The binder covers a largely helical surface of an S-layer homology domain-containing protein from Paenibacillus aceti. Leucine, phenylalanine, alanine and other nonpolar side chains make up most of this patch, with arginine and threonine residues alongside.

Target sequence: MTREEMAVMLIRAYSLFIGEELNPAAATPFKDAGEIAPYARSFVDQAVDLGLLKGRGAVEFAPKSALTRAESAQVIVNLLGGLTH

Starting design, a 94-residue minibinder: SKFLSKEDKEEQKGQRKAAKLFKELAKKLKKEGNKKKFVKLFVIYLIFIKVFGPSFMDNEDIKEFLELLEEVAEEDDDEDEEEEEAEEMLELLL

Backbone model:
């Protein structure tokens, strides 16, 4: 699963739990934002805004890179922590 | 060999933390009587069991979560409708 695909899944799960669609987030300033698929762009922006996913390094998102199993575990922890409130 | 890689250790740490959060949130939702959010939490669990695989089910905190789910399922007359919603959501996320 790529990082941009995970962003879509995270936001859908978050929206399911809270019972509403999320407002658009501000565009993230990653240097590689042009590599994010159009369908995933708003999901990436929302996931980063909510702290569910973070950039890789100071200025990159790496949308086409696969998540490792350890990264996937941390992202799930981030989601559940956001839902606790 | 019994040596775990750094990656495997980080995954196991994250899985244990996630399992505790599942259990804690399930207890809160059960105490509040919030069945709809409890079912939604179960949908989220099913998505992530697909990511982690079946060994995640061996965790003691996950076993407690599943016991709480069984108790909630026994208490509710409208369970079939919520199960259908969960199945539809799983299809959309897959």
């Amino acid at each position: 699963m790529t990082r941009e695909e995970m962003a879509v899944m995270l936001i859908r799960a978050y929206s399911l739990f809270i019972g509403e669609e999320l407002n658009p987030a501000a565009a993230t300033p990653f240097k590689d934002a042009g590599e994010i698929a159009p369908y995933a762009r708003s999901f990436v922006d929302q996931a980063v805004d909510l702290g569910l996913l973070k950039g890789r390094g100071a200025v990159e998102f790496a949308p086409k890179s696969a998540l490792t199993r350890a990264e996937s575990a941390q992202v799930i922890v981030n989601l559940l922590g956001g839902l606790t409130h | 060999s019994k040596f775990l890689s750094k990656e495997d250790k980080e995954e196991q740490k994250g899985q244990r933390k996630a399992a505790k959060l599942f259990k804690e949130l399930a207890k809160k939702l059960k105490k509040e009587g919030n069945k709809k959010k409890f079912v939604k939490l179960f949908v989220i669990y099913l998505i992530f069991i697909k990511v982690f695989g079946p060994s995640f089910m061996d965790n003691e905190d996950i076993k407690e979560f599943l016991e709480l789910l069984e108790e909630v399922a026994e208490e509710d007359d409208d369970e079939d409708e919520e199960e259908e919603e969960a199945e539809e959501m799983l299809e959309l996320l897959l």

Every structure and effect on binding described here comes from computation, not from experiment. Each variant is compared with the parent sequence, meaning the best design up to that point.

L41Y, in binder helix 2, is predicted to impair binding severely. Leu41 only grazes target Phe17 and Leu80, and with tyrosine there the binder cannot be placed reliably. The hydroxyl may be a poor match for these nonpolar surroundings.

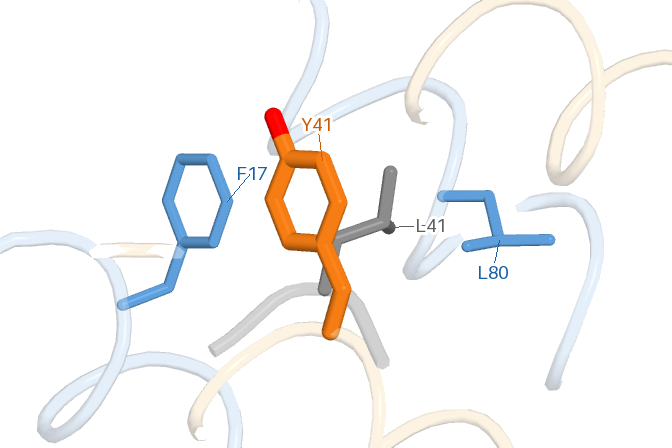
L41Y beside target Phe17 and Leu80, with the old side chain gray, the new one orange and target residues blue. In every panel, a dashed line is a polar contact in that particular model; the discussion ignores those that don't recur across predictions.

L25I, in helix 1, is predicted to improve binding. Leu25 rests against target Phe17, Leu83 and Thr84, whereas isoleucine meets Leu80 and Thr84. Branching closer to the backbone may fit this stretch of target helix better. The variant becomes the parent sequence.

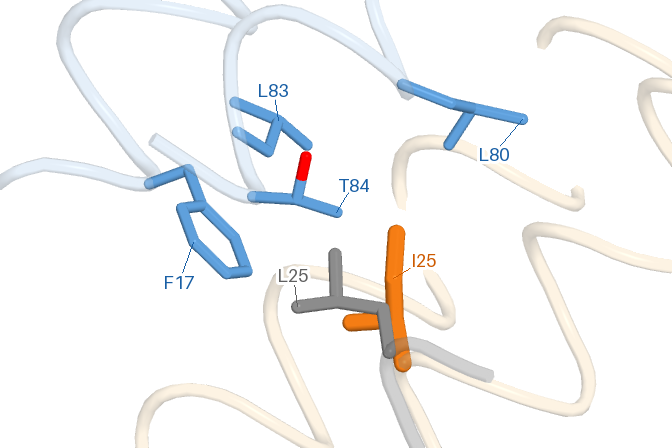
L25I with target Phe17, Leu80, Leu83 and Thr84.

Q15H, in helix 1, leaves predicted binding about the same. Glutamine and histidine both just brush target Ala73. Contacts gained elsewhere, from binder Glu7 to the target Arg69 backbone and from binder Phe52 to target Ile76, bring no clear benefit, and Gln15 stays.

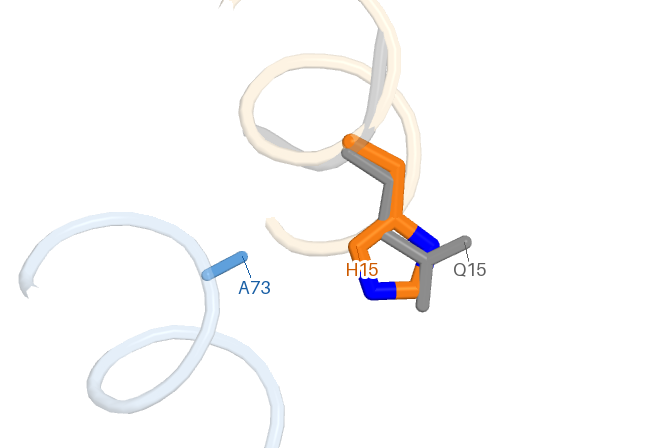
Q15H with target Ala73.

With L93Q, in helix 5, the modelled interface improves. Leu93 lies against target Arg12, while glutamine has no lasting target contact. Binder Ile44 and Phe48 gain target Ala13 and Leu79 respectively, and binder Glu7 hydrogen-bonds to the target Arg69 backbone, though binder Phe52 loses target Ser72. A polar residue near the chain's end may let the rest of the interface settle better. Gln93 is carried forward.

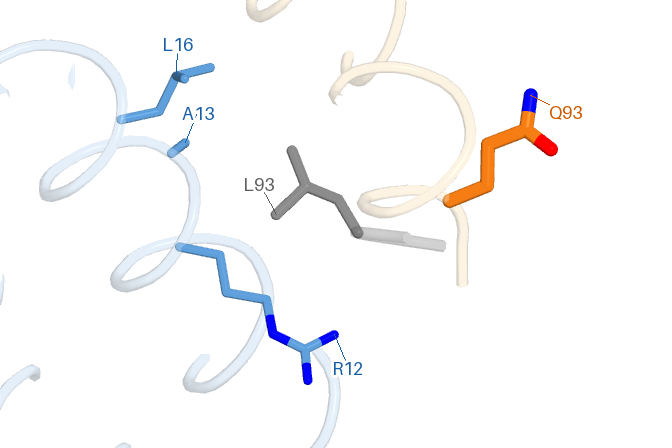
L93Q with target Arg12, Ala13 and Leu16.

F48D, in helix 2, is predicted to weaken binding greatly. Phe48 nestles among target Leu10, Ile76 and Leu79, and the aspartate variant has no dependable bound arrangement. Burying a charge among hydrocarbon side chains is probably too costly.

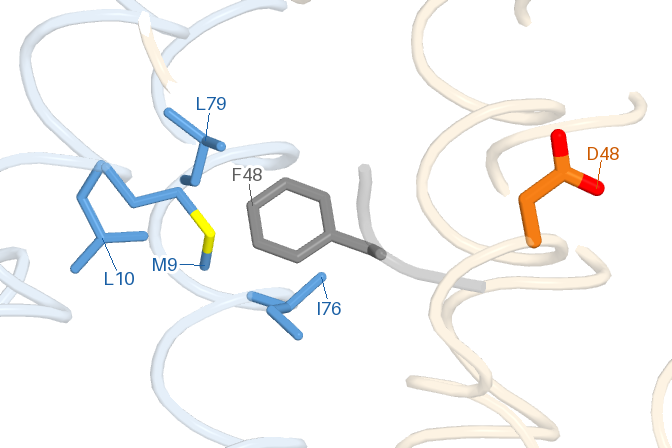
F48D laid onto the parent's pose, with target Met9, Leu10, Ile76 and Leu79.

Q15H, now on the parent sequence carrying Gln93, is predicted to bind worse. Either side chain again scarcely reaches target Ala73, but binder Val51 loses its contact with target Ile76. The local contacts do not explain why the outcome differs this time.

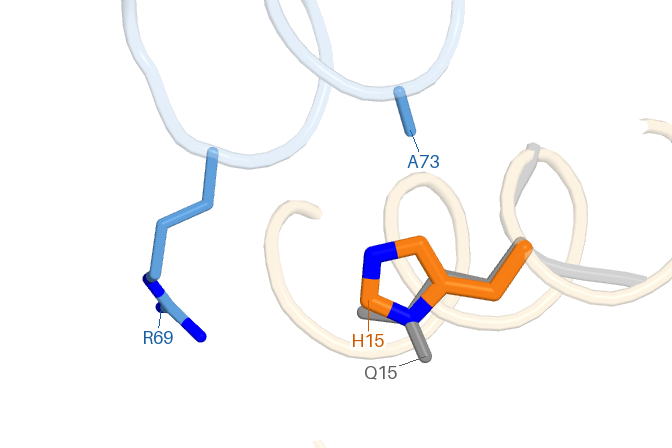
Q15H with target Arg69 and Ala73.

F22V, in helix 1, makes little difference to predicted binding. Valine keeps the contact with target Leu80, so the ring appears dispensable. Binder Phe48 also reaches that leucine, while binder Leu21 and Val51 lose target Val77 and Ile76 respectively. The parent sequence keeps Phe22.

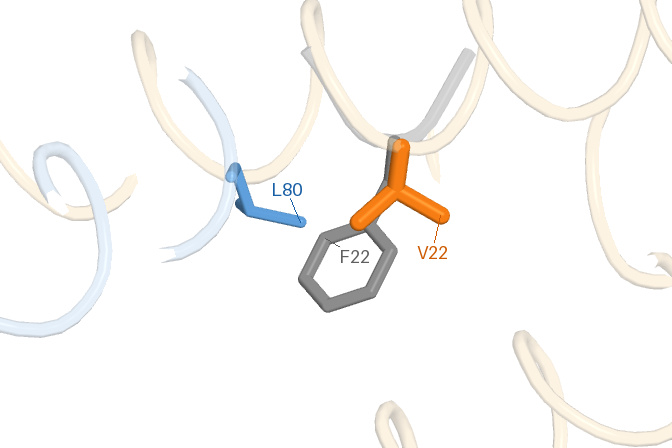
F22V with target Leu80.

When I44V and F48D are combined in helix 2, the modelled interface deteriorates sharply. Binder residue 44 trades target Ala13 and Phe17 for Leu83, and residue 48 retains target Ile76 but loses Leu10 and Leu79. The aspartate could account for the result, given its effect alone, so the valine's part remains unknown.

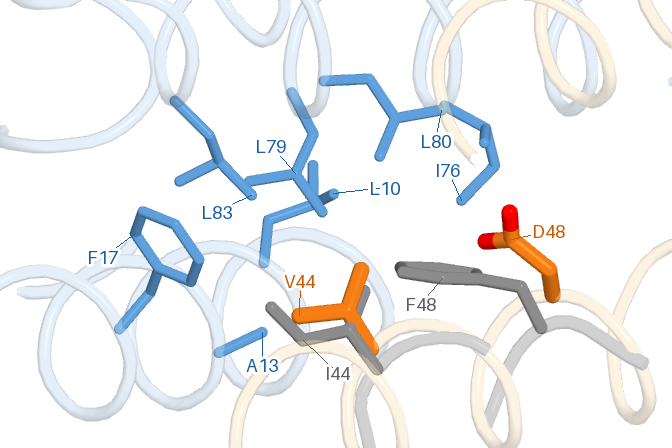
I44V and F48D with target Leu10, Ala13, Phe17, Ile76, Leu79, Leu80 and Leu83.

E11D in helix 1, together with K37I in helix 2, is predicted to bind far worse. Both positions keep their partners: Asp11 touches target Arg69 and Ala70 and preserves the salt bridge to the arginine, and Ile37 still meets target Phe17. However, binder Glu7 loses its hydrogen bonds to target Thr68 and the backbone of Arg69 and Ala70. The shorter aspartate might pull helix 1 out of position, but neither substitution is tested alone.

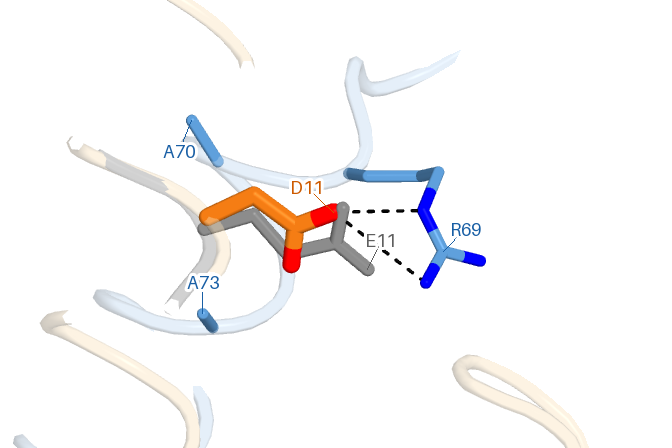
E11D with target Arg69, Ala70 and Ala73.

L41F leaves the modelled interface about as good as before and is not kept. The ring makes fuller contact than leucine with target Phe17 and Leu80 and adds Leu83, while binder Lys40 slips off target Phe17. Since a ring fits here, the earlier tyrosine result more likely reflects the hydroxyl than size, although the parent sequence differs.

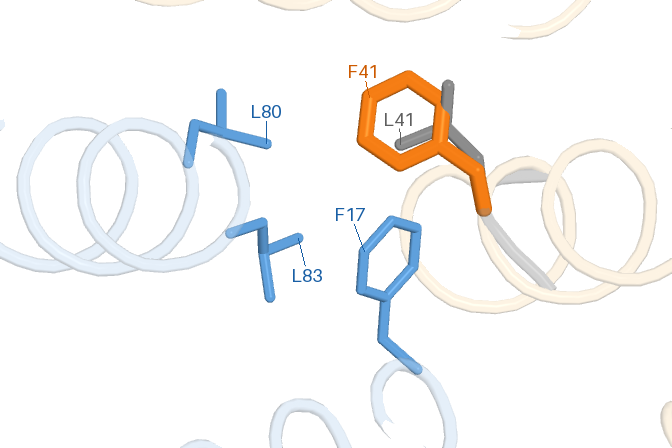
L41F with target Phe17, Leu80 and Leu83.

G14P, in helix 1, is predicted to impair binding. Glycine lies at the edge of contact with target Ala73 and Val77, whereas proline presses on target Ala73 and Gln74. Binder Glu7 loses its hydrogen bonds to target Thr68, Arg69 and Ala70. Proline lacks the backbone hydrogen that a helix needs, so a distortion may displace this glutamate.

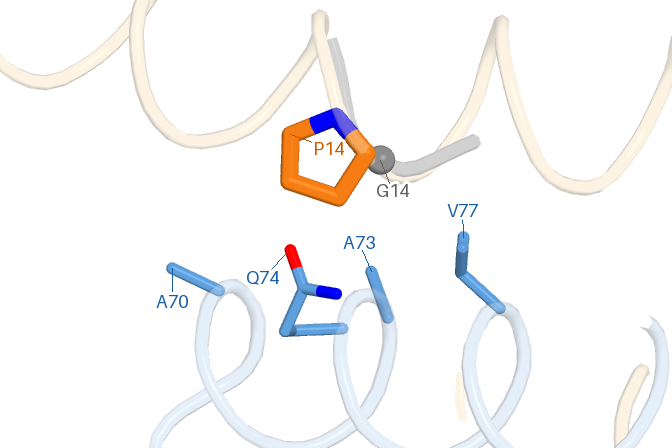
G14P with target Ala70, Ala73, Gln74 and Val77.

The pair I25L and F52P is predicted to weaken binding. Leu25 returns to target Phe17, Leu83 and Thr84. In helix 2, Pro52 gives up the phenylalanine's packing against target Ala73 and Ile76 and only skims Arg69 and Ser72, while binder Val51 also loses target Ile76. Undoing an earlier gain and putting proline in a helix may both contribute.

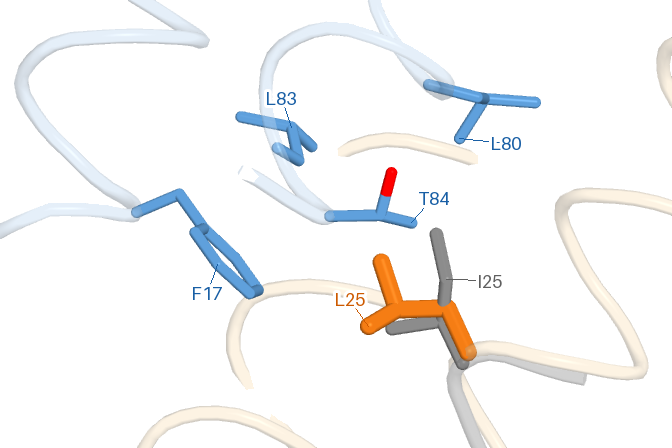
I25L with target Phe17, Leu80, Leu83 and Thr84.

With I25F, the modelled interface deteriorates. Like leucine, phenylalanine contacts target Phe17, Leu83 and Thr84 and misses Leu80, which isoleucine reaches. Shape therefore seems to matter more than bulk at this position.

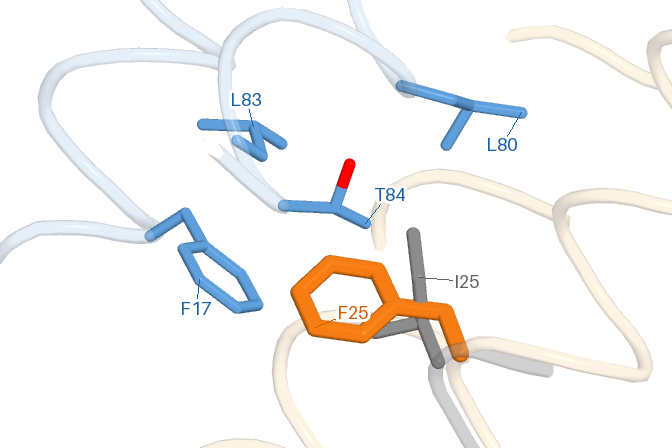
I25F with target Phe17, Leu80, Leu83 and Thr84.

E11M has no appreciable effect on predicted binding, and Glu11 remains. Methionine lies along target Arg69 and Ala70 as glutamate does, without the salt bridge, and binder Val51 gains target Ser72. The charge appears optional when a side chain of similar length preserves the packing.

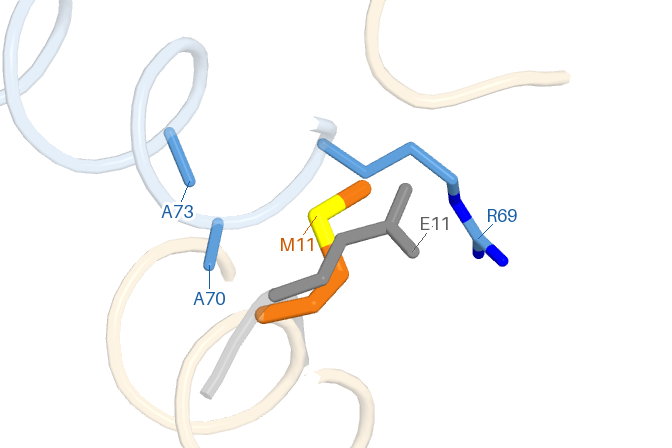
E11M with target Arg69, Ala70 and Ala73.

The F48L variant is predicted to bind about as well as the parent sequence, which keeps Phe48. Leucine holds target Ile76 but loses Leu10 and Leu79. Other contacts rearrange: binder Leu41 replaces Ile44 against target Phe17, and binder Lys50 and Val51 reach target Met1 and Ser72. Set against aspartate, this suggests that position 48 needs nonpolar character more than a ring.

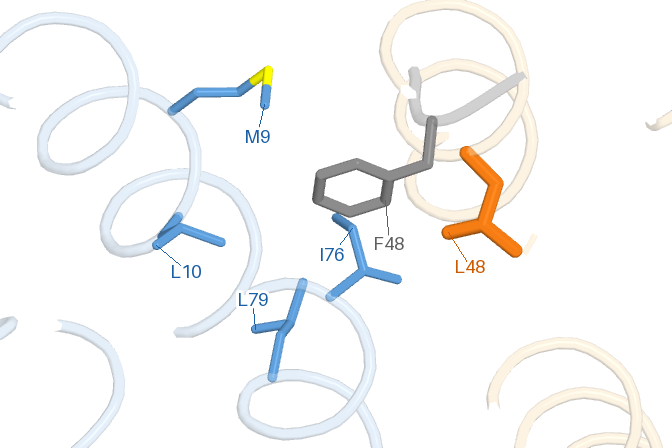
F48L with target Met9, Leu10, Ile76 and Leu79.

L41Q is predicted to impair binding greatly. Glutamine, like leucine, makes only glancing contact with target Phe17 and Leu80, and binder Ile44 loses target Ala13. So small a change hardly explains the outcome, but the glutamine, tyrosine and phenylalanine variants together suggest a site that tolerates polar groups poorly.

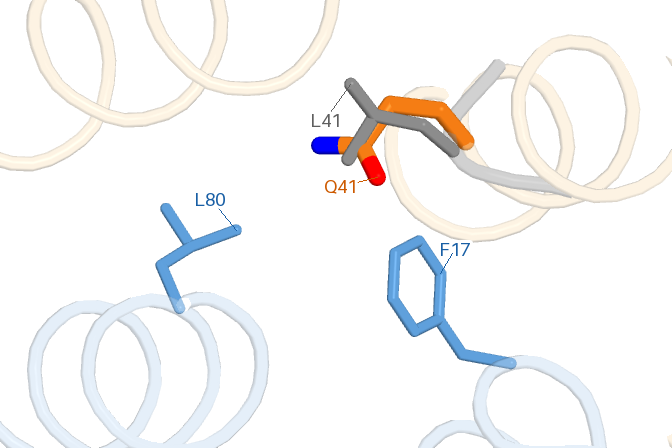
L41Q with target Phe17 and Leu80.

K40R with F52L, both in helix 2, is predicted to strengthen binding. Arginine keeps the lysine's packing against target Leu16 and Phe17, while its hydrogen bond goes to the backbone of Phe17 instead of Leu16. Leu52 covers target Ala73 and Ile76 as phenylalanine does, and binder Phe48 gains target Ala13. The arginine's reach or the leucine's smaller size may seat the helix better, but their effects cannot be separated. Both enter the parent sequence.

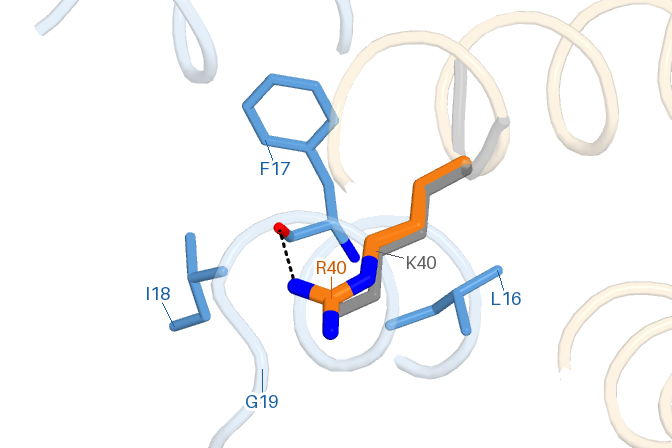
K40R with target Leu16, Phe17, Ile18 and Gly19.

L21M in helix 1, paired with R40V, is predicted to bind worse. Met21 keeps the leucine's contacts with target Val77 and Leu80. Val40 still touches target Leu16 and Phe17, but its side chain cannot hydrogen-bond to the backbone. Among other shifts, binder Ile44 loses target Phe17, and binder Phe48 loses target Ala13 and Leu79. The missing hydrogen bond is a plausible cause, though methionine may contribute.

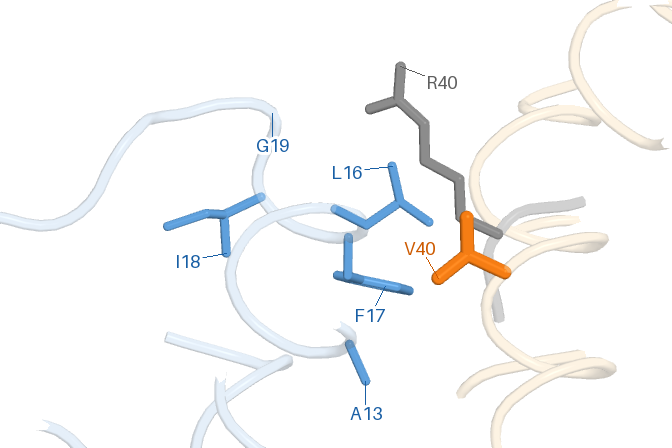
R40V with target Ala13, Leu16, Phe17, Ile18 and Gly19.

F48D, on the parent sequence carrying Arg40 and Leu52, is predicted to weaken binding drastically. Phe48 here contacts target Met9, Leu10, Ala13, Ile76 and Leu79, and with aspartate no trustworthy complex emerges. This again points to a nonpolar pocket that cannot accommodate the charge.

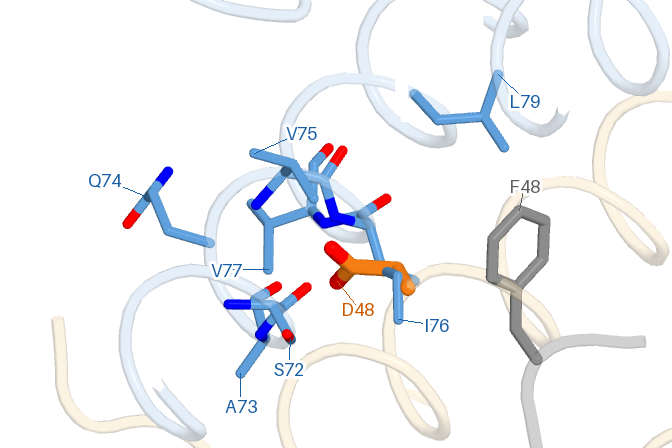
F48D laid onto the parent's pose, with target Ser72 through Val77 and Leu79.

The best design overall carries L25I, K40R, F52L and L93Q. It is predicted to bind far better than the starting design, and its interface is modelled with confidence.

Final sequence: SKFLSKEDKEEQKGQRKAAKLFKEIAKKLKKEGNKKKFVRLFVIYLIFIKVLGPSFMDNEDIKEFLELLEEVAEEDDDEDEEEEEAEEMLELQL

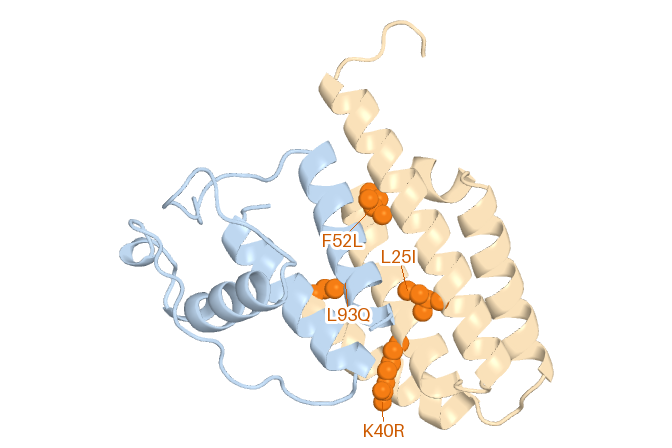
The whole final complex, with the target pale blue, the binder pale orange and side chains that differ from the start as orange spheres.

The predictions favor a binder that lays two helices across this target's nonpolar patch. At the center, binder position 48 needs a hydrophobic side chain, phenylalanine or leucine, facing target Ile76 and its neighbors, flanked by binder Ile44, Val51 and Leu52. On helix 1, binder positions 21, 22 and 25 cover target Val77, Leu80 and Thr84. Isoleucine is preferred to leucine or phenylalanine at 25, while 22 accepts valine as well as phenylalanine. Binder position 41 does best with leucine or phenylalanine.

Around the edges, the favored design has Glu7 hydrogen-bonded to target Thr68 and the Arg69 and Ala70 backbone, glutamate or methionine at binder position 11, and glutamine rather than leucine at 93. Binder Arg40, favored in combination with Leu52, hydrogen-bonds to the target Phe17 backbone. The predictions argue against aspartate at binder position 48, polar groups at 41, proline in the interface helices, and changes that cost binder Glu7 or Arg40 their hydrogen bonds.